# Designing a helical minibinder for an EfeO-type cupredoxin-like protein

A loop tryptophan is the only aromatic residue at this binding site, among neighbours that include leucines, alanines and arginines. It belongs to our target, an EfeO-type cupredoxin-like domain-containing protein from Alphaproteobacteria. Every structure and binding outcome described here comes from computation, and none is measured in a laboratory.

Target sequence: MRLFLPLAALLLAAPAPAQREPEWRAASEYDVLLRAWAYEPRLIRLPAGEPVRLRFVNNSRATMAFTAPRFFRAARLRERDRDVAARGGFRLAPGERRSVLLVPAAGRYDALSSNLVHRALGMRAEIRVE

Starting binder, 88 residues: GEEAKKEYRKLIPEYKAEVKALDEEADKVAAEIEAIIAELRAAPKPGLTEAENFGGDKELTQKADYHAELQDQKNIYEYAVENLEALL

Predicted starting complex, target first:
Amino acid sequence: MRLFLPLAALLLAAPAPAQREPEWRAASEYDVLLRAWAYEPRLIRLPAGEPVRLRFVNNSRATMAFTAPRFFRAARLRERDRDVAARGGFRLAPGERRSVLLVPAAGRYDALSSNLVHRALGMRAEIRVE
Amino acid sequence: GEEAKKEYRKLIPEYKAEVKALDEEADKVAAEIEAIIAELRAAPKPGLTEAENFGGDKELTQKADYHAELQDQKNIYEYAVENLEALL
Repeated sequence: MRLFLPLAALLLAAPAPAQREPEWRAASEYDVLLRAWAYEPRLIRLPAGEPVRLRFVNNSRATMAFTAPRFFRAARLRERDRDVAARGGFRLAPGERRSVLLVPAAGRYDALSSNLVHRALGMRAEIRVE
Repeated sequence: GEEAKKEYRKLIPEYKAEVKALDEEADKVAAEIEAIIAELRAAPKPGLTEAENFGGDKELTQKADYHAELQDQKNIYEYAVENLEALL
């Protein structure tokens, strides 16, 4: 099982009938800073059912991960951000920025680094969608 | 249609088995990582921060990378199962 098998065919499968995209230009913006060894803010509050733009910035000298599979899988993601749901998150090189546009679903979610060492150093946040 | 749904019903248990296998391997590696972290915390090198001690241990950093890859693969299979189930 240590071989990593791609699921590209399934990830590329066309979804069911096309749905109208939310108004992404109207999205409220929320910043998430990744630094050694923290996310800022540690509590990310988002409005349920409304489009948001999450802007991530890695302000450190190391590659940092933001991983929240339940959050991203429950959300409606902008089409070109769908890979984030499949992977449950992403990694940012030093200084890298990334925006993810989504409509979050109500709930409470953990955001953790997928790197267990960074987790042990305290790298976690809560996402609260109300 | 019905032919597609028959294929989905075949794939779902196969993908769930992959998730289970990835979970089991990831849990094993996580326990190894926790053990190394506990050893480093019990005997920290003088003059180094915890982050420096952890980052300087090659076995620990290699296992953390491997564990992250297992989790990435598990997430992909889990997402695939969710999508297939939604099509039934």

Each design changes the binder, building on the best design so far, and is compared with it.

1. What does D72E do? In the binder's third helix, D72 forms a salt bridge with target R91. Prediction: the design ranks better, and E72 is kept. The glutamate lies against target R87 and pairs with its charge instead. Its extra methylene probably brings that arginine within reach.

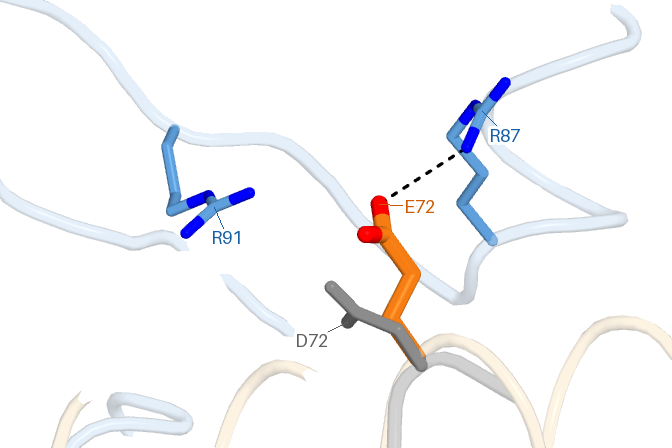
D72E beside target R87 and R91, with the old side chain in gray, the new one in orange and target residues in blue. The close-ups each come from a single predicted structure, whose polar contacts are dashed; only those that persist from model to model count as bonds in the text.

2. How does E50S fare? E50, in the binder's second helix, rests against target L121. Prediction: it underperforms in silico, so E50 stays. Serine only grazes L121, which suggests that the longer glutamate supplies useful contact surface.

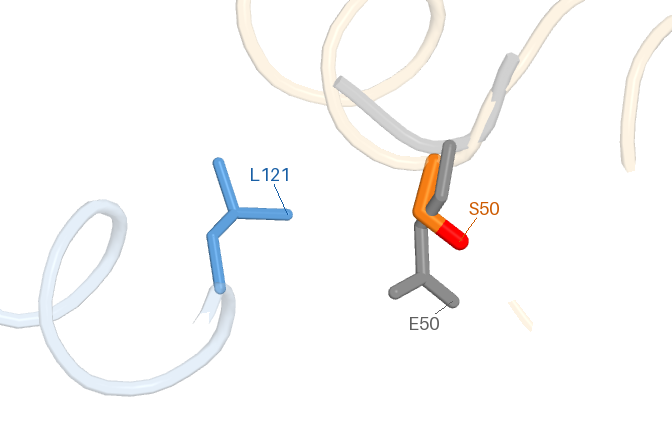
E50S beside target L121.

3. What follows from A68V? The small A68, in the binder's third helix, touches target S114. Prediction: modelled affinity increases, and V68 is carried forward. Valine keeps that contact and also reaches target R91 and N115, plausibly filling space that alanine leaves empty.

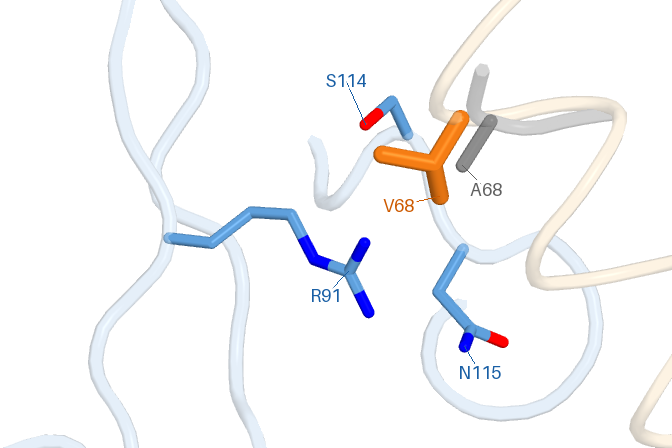
A68V with target R91, S114 and N115.

4. What happens with G55T+E69D? Binder G55, in the second helix, has no stable target contact, while E69, in the third, forms a salt bridge with target R91. Prediction: the pair outperforms in silico, and both changes are kept. T55 meets the target's loop tryptophan, W37, and D69 preserves the bridge. Binder N75 also gains a hydrogen bond to target R73, though binder R41 and E50 lose contacts. Covering the tryptophan may help, but neither change is tested alone.

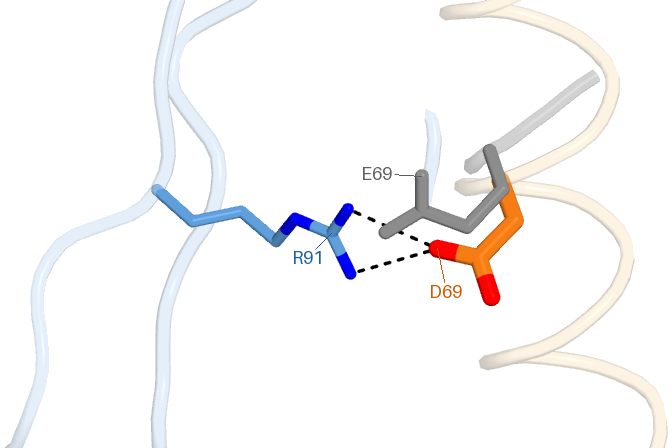
E69D beside target R91.

5. Where does E72D+N75Q rank? Binder E72 now pairs with both R87 and R91 of the target. One turn along, N75 nestles against target P69, R87 and G88, hydrogen bonding to R73 and the R87 backbone. Prediction: far worse, and neither change is kept. D72 hardly reaches its arginines, and Q75 retains only a contact with R87, without the hydrogen bonds. Both changes preserve chemistry but alter length, so reach seems to matter at one position or both.

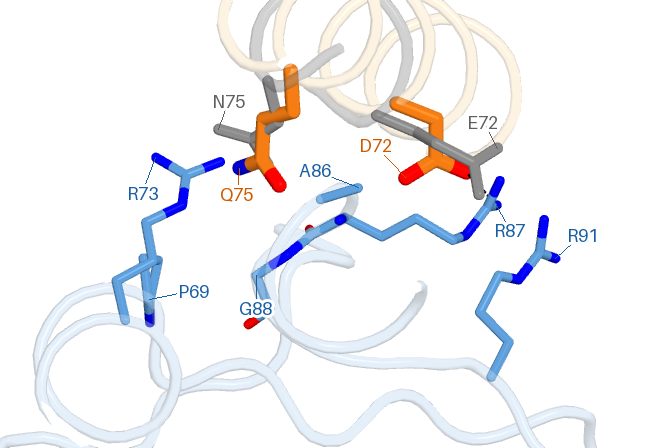
E72D+N75Q among target P69, R73, R87, G88 and R91.

6. What is the effect of D69W+I76D? In the binder's third helix, D69 pairs with target R91, while I76 leans on target R87 and shares a backbone hydrogen bond with A86. Prediction: a large loss in computed affinity, so the pair is dropped. W69 gives up the salt bridge and touches target F4. D76 pairs with R87 but also sits against target L7. Losing a charge pair and placing a carboxylate beside a leucine could each be costly.

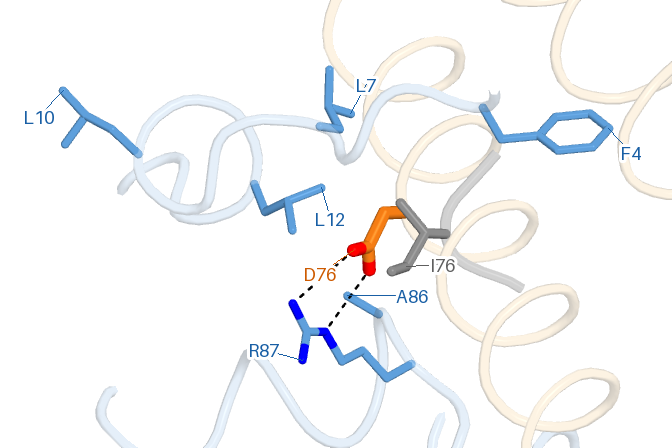
I76D with target residues including L7, A86 and R87.

7. How does N83Y compare? Near the binder's C-terminal end, N83 just brushes target A13 and A14. Prediction: the rank is about the same, and N83 stays. Tyrosine makes only glancing contact with target P15, so its ring apparently finds little to hold.

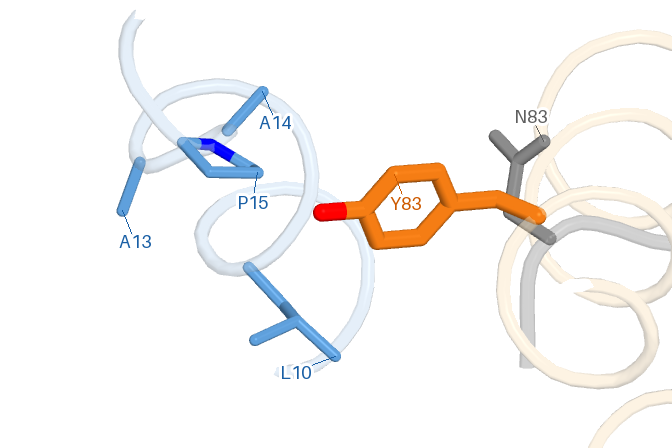
N83Y near target L10, A13, A14 and P15.

8. What comes of I37M? In the binder's first helix, I37 is only just in reach of target L116 and A120. Prediction: a gain in expected affinity, and M37 joins the best design so far. Methionine settles against target V117 and A120, and binder Q71 picks up a contact with target S114. A longer, flexible nonpolar chain probably reaches this hydrophobic helix more easily.

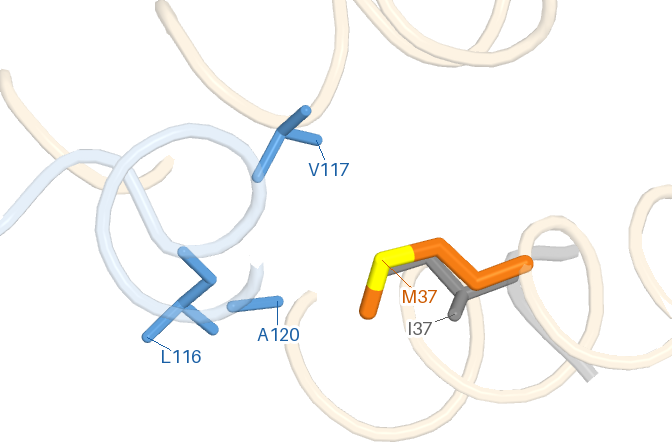
I37M with target L116, V117 and A120.

9. What does A80L do? A80, in the binder's third helix, has no lasting contact with the target. Prediction: it is tolerated, with little change in rank, and is not carried forward. Leucine meets target L10 and A13, while binder E82 loses its salt bridge to target R73. These effects may offset each other.

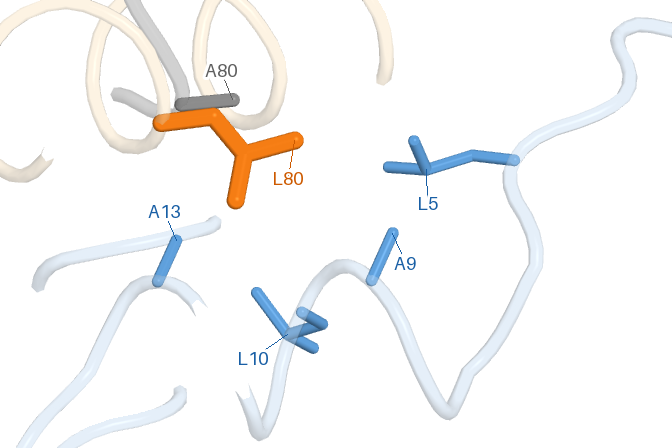
A80L near target L5, A9, L10 and A13.

10. How does Y8R+L84V fare? Binder Y8, in the first helix, has no consistent target partner, and L84, in the third, touches target L10. Prediction: computed affinity is essentially unchanged, and neither change is kept. Neither new residue holds a target contact, so the L10 contact seems to contribute little.

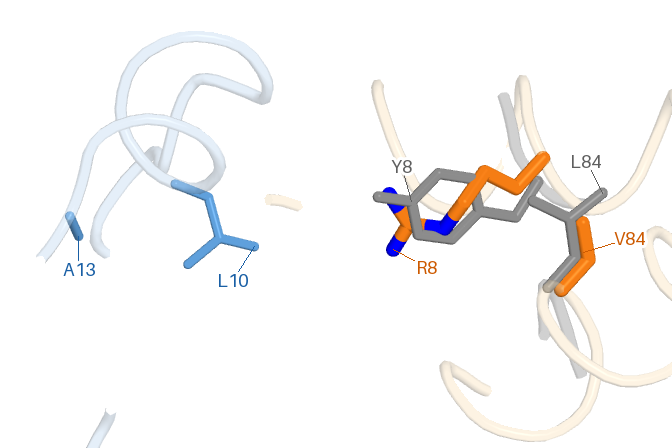
Y8R+L84V, with target L10 and A13 drawn.

11. What happens with E72W? Binder E72 lies along target R87 and forms salt bridges with it and R91. Prediction: the change is strongly damaging in silico, so E72 remains. Tryptophan touches both arginines but cannot balance their charge, and binder H67 loses its hydrogen bond to the target's S114 backbone. Taken with the aspartate variants, this suggests that position 72 needs both negative charge and sufficient length.

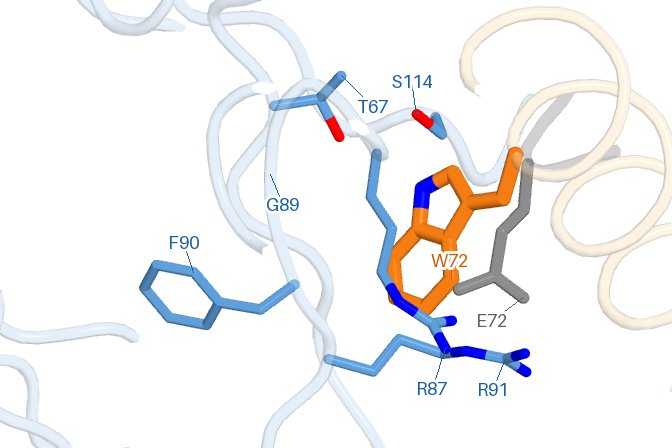
E72W with target residues including R87, R91 and S114.

12. Where does L87V rank? Binder L87, at the end of the third helix, makes no persistent target contact. Prediction: about level with the best design so far, which keeps its leucine. Valine does not engage the target either, the likely reason that the swap matters so little.

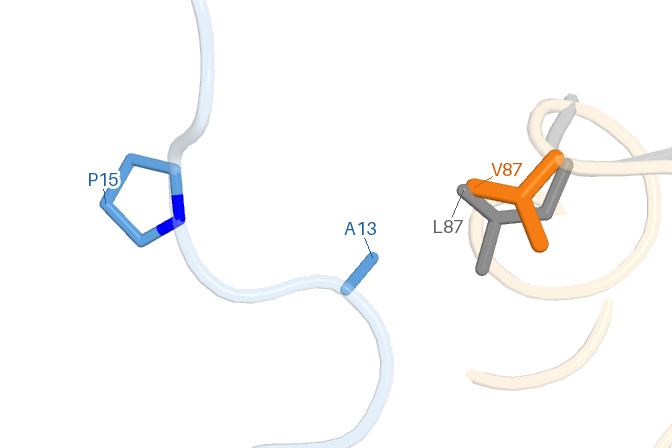
L87V with target A13 and P15.

13. What follows from N83S? In the best design so far, binder N83 has no regular contact with the target. Prediction: the change is neutral and is not adopted. Serine merely skims target L12. With asparagine, tyrosine and serine ranking alike, this position looks peripheral.

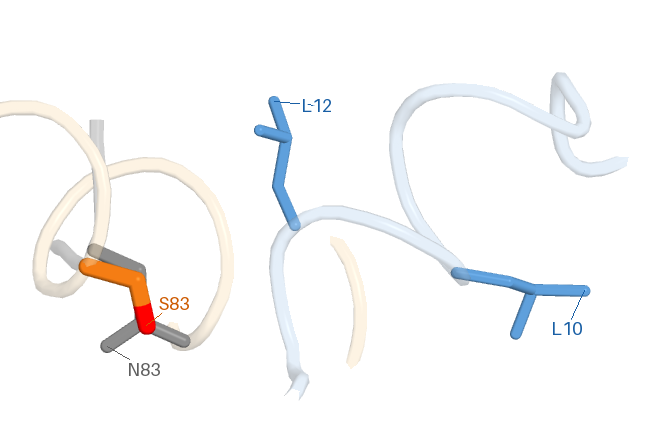
N83S near target L10 and L12.

14. How does A64L+Y79F compare? In the binder's third helix, A64 touches target V117, and Y79 lies against target R73, A85 and A86. Prediction: modelled affinity decreases sharply, and both changes are dropped. L64 spreads over target N115, L116 and V117, while F79 leaves A86 and adds target A13, A14 and P15. Meanwhile binder H67, V68 and Q71 lose contacts with target S114 or N115. Leucine may push that loop away, although removing the tyrosine hydroxyl could also matter.

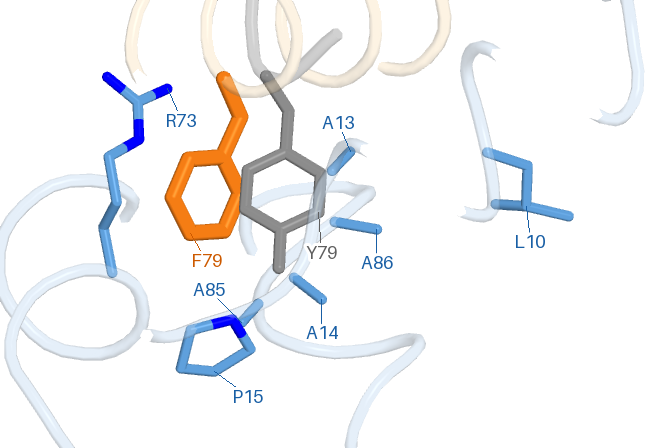
Y79F with target residues including A13, P15, R73, A85 and A86.

15. What is the effect of V68W? Binder V68 fits against target R91, S114 and N115. Prediction: the design ranks worse, so V68 stays. Tryptophan extends to target M64 and A65 but leaves N115. Binder M37 and A64 lose touch with target V117, and binder H67 loses its hydrogen bond. Since valine outranks both alanine and tryptophan, the space appears to suit a modest side chain.

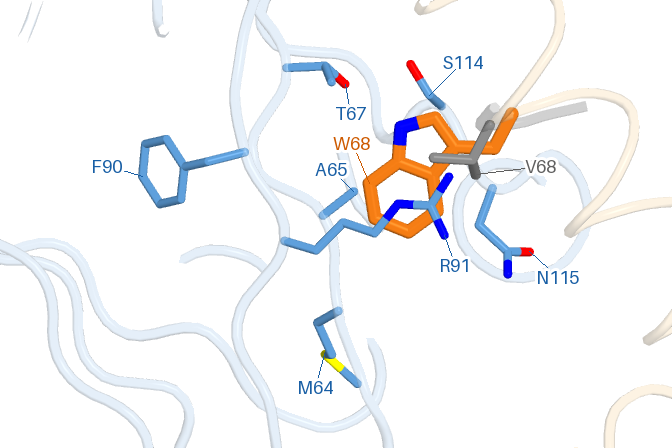
V68W with target residues including M64, A65, R91, S114 and N115.

16. What comes of M37I+A64L? Binder M37 contacts target V117 and A120, and binder A64 also touches V117. Prediction: the pair underperforms by a wide margin in silico and is not kept. I37 holds only V117, while L64 again covers target N115 to V117, and binder H67 and Q71 again lose their S114 contacts. The repeated pattern points to crowding by leucine, but A64L is never tested alone, and giving up methionine probably costs something too.

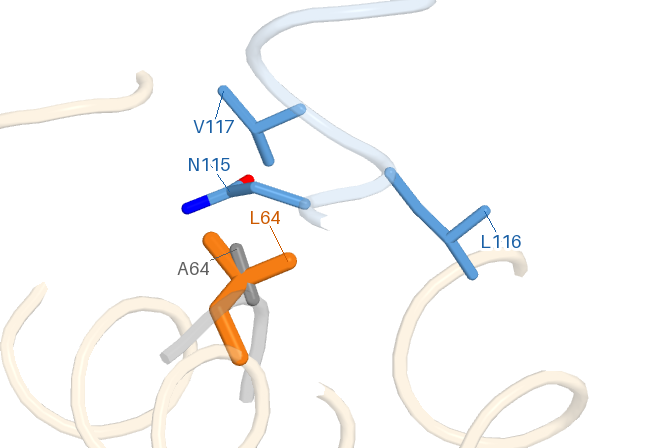
A64L beside target N115, L116 and V117.

The best design overall is design 8, which carries I37M+G55T+A68V+E69D+D72E. It ranks far better than the start, and its interface is predicted with confidence.

Final binder: GEEAKKEYRKLIPEYKAEVKALDEEADKVAAEIEAIMAELRAAPKPGLTEAENFTGDKELTQKADYHVDLQEQKNIYEYAVENLEALL

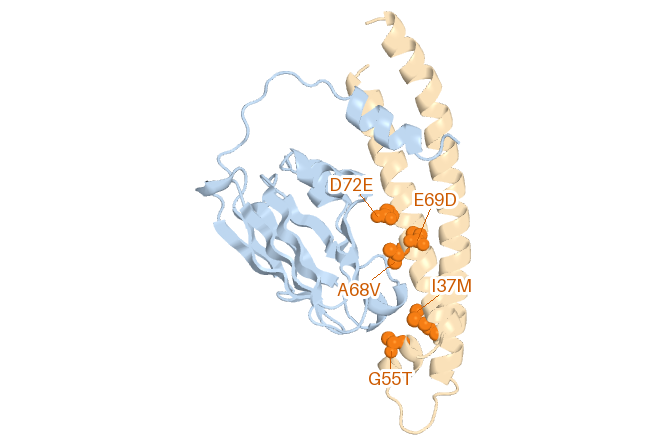
The final complex, with the target in pale blue, the binder in pale orange and side chains that differ from the start as orange spheres.

What does this target want from a binder? The predictions favor acidic side chains along the third helix, facing the target's arginines. Binder D69 pairs with R91, E72 with R87 and R91, and E78 and E82 with R73. Glutamate is the best residue tried at position 72. Nearby, the favored design keeps N75 for hydrogen bonding, with I76 and Y79 resting on the target's A85 to R87 stretch.

On the target's hydrophobic helix, at L116, V117, A120 and L121, the predictions favor nonpolar residues of fitting size. These include a long methionine at binder position 37 and probably a small alanine at 64, supported by I33, A51, F54 and L60. Valine suits position 68, where it joins binder H67 and Q71 against the target's S114 loop. Binder T55 touches target W37, though its own contribution is uncertain.

The predictions argue against tryptophan at binder positions 68 and 72, and serine at 50. On evidence from paired changes only, they also caution against leucine at 64, tryptophan at 69, glutamine at 75 and aspartate at 76. The changes tried at 8, 80, 83, 84 and 87 make little difference. Added size appears to help where it reaches the target without displacing the contacts around it.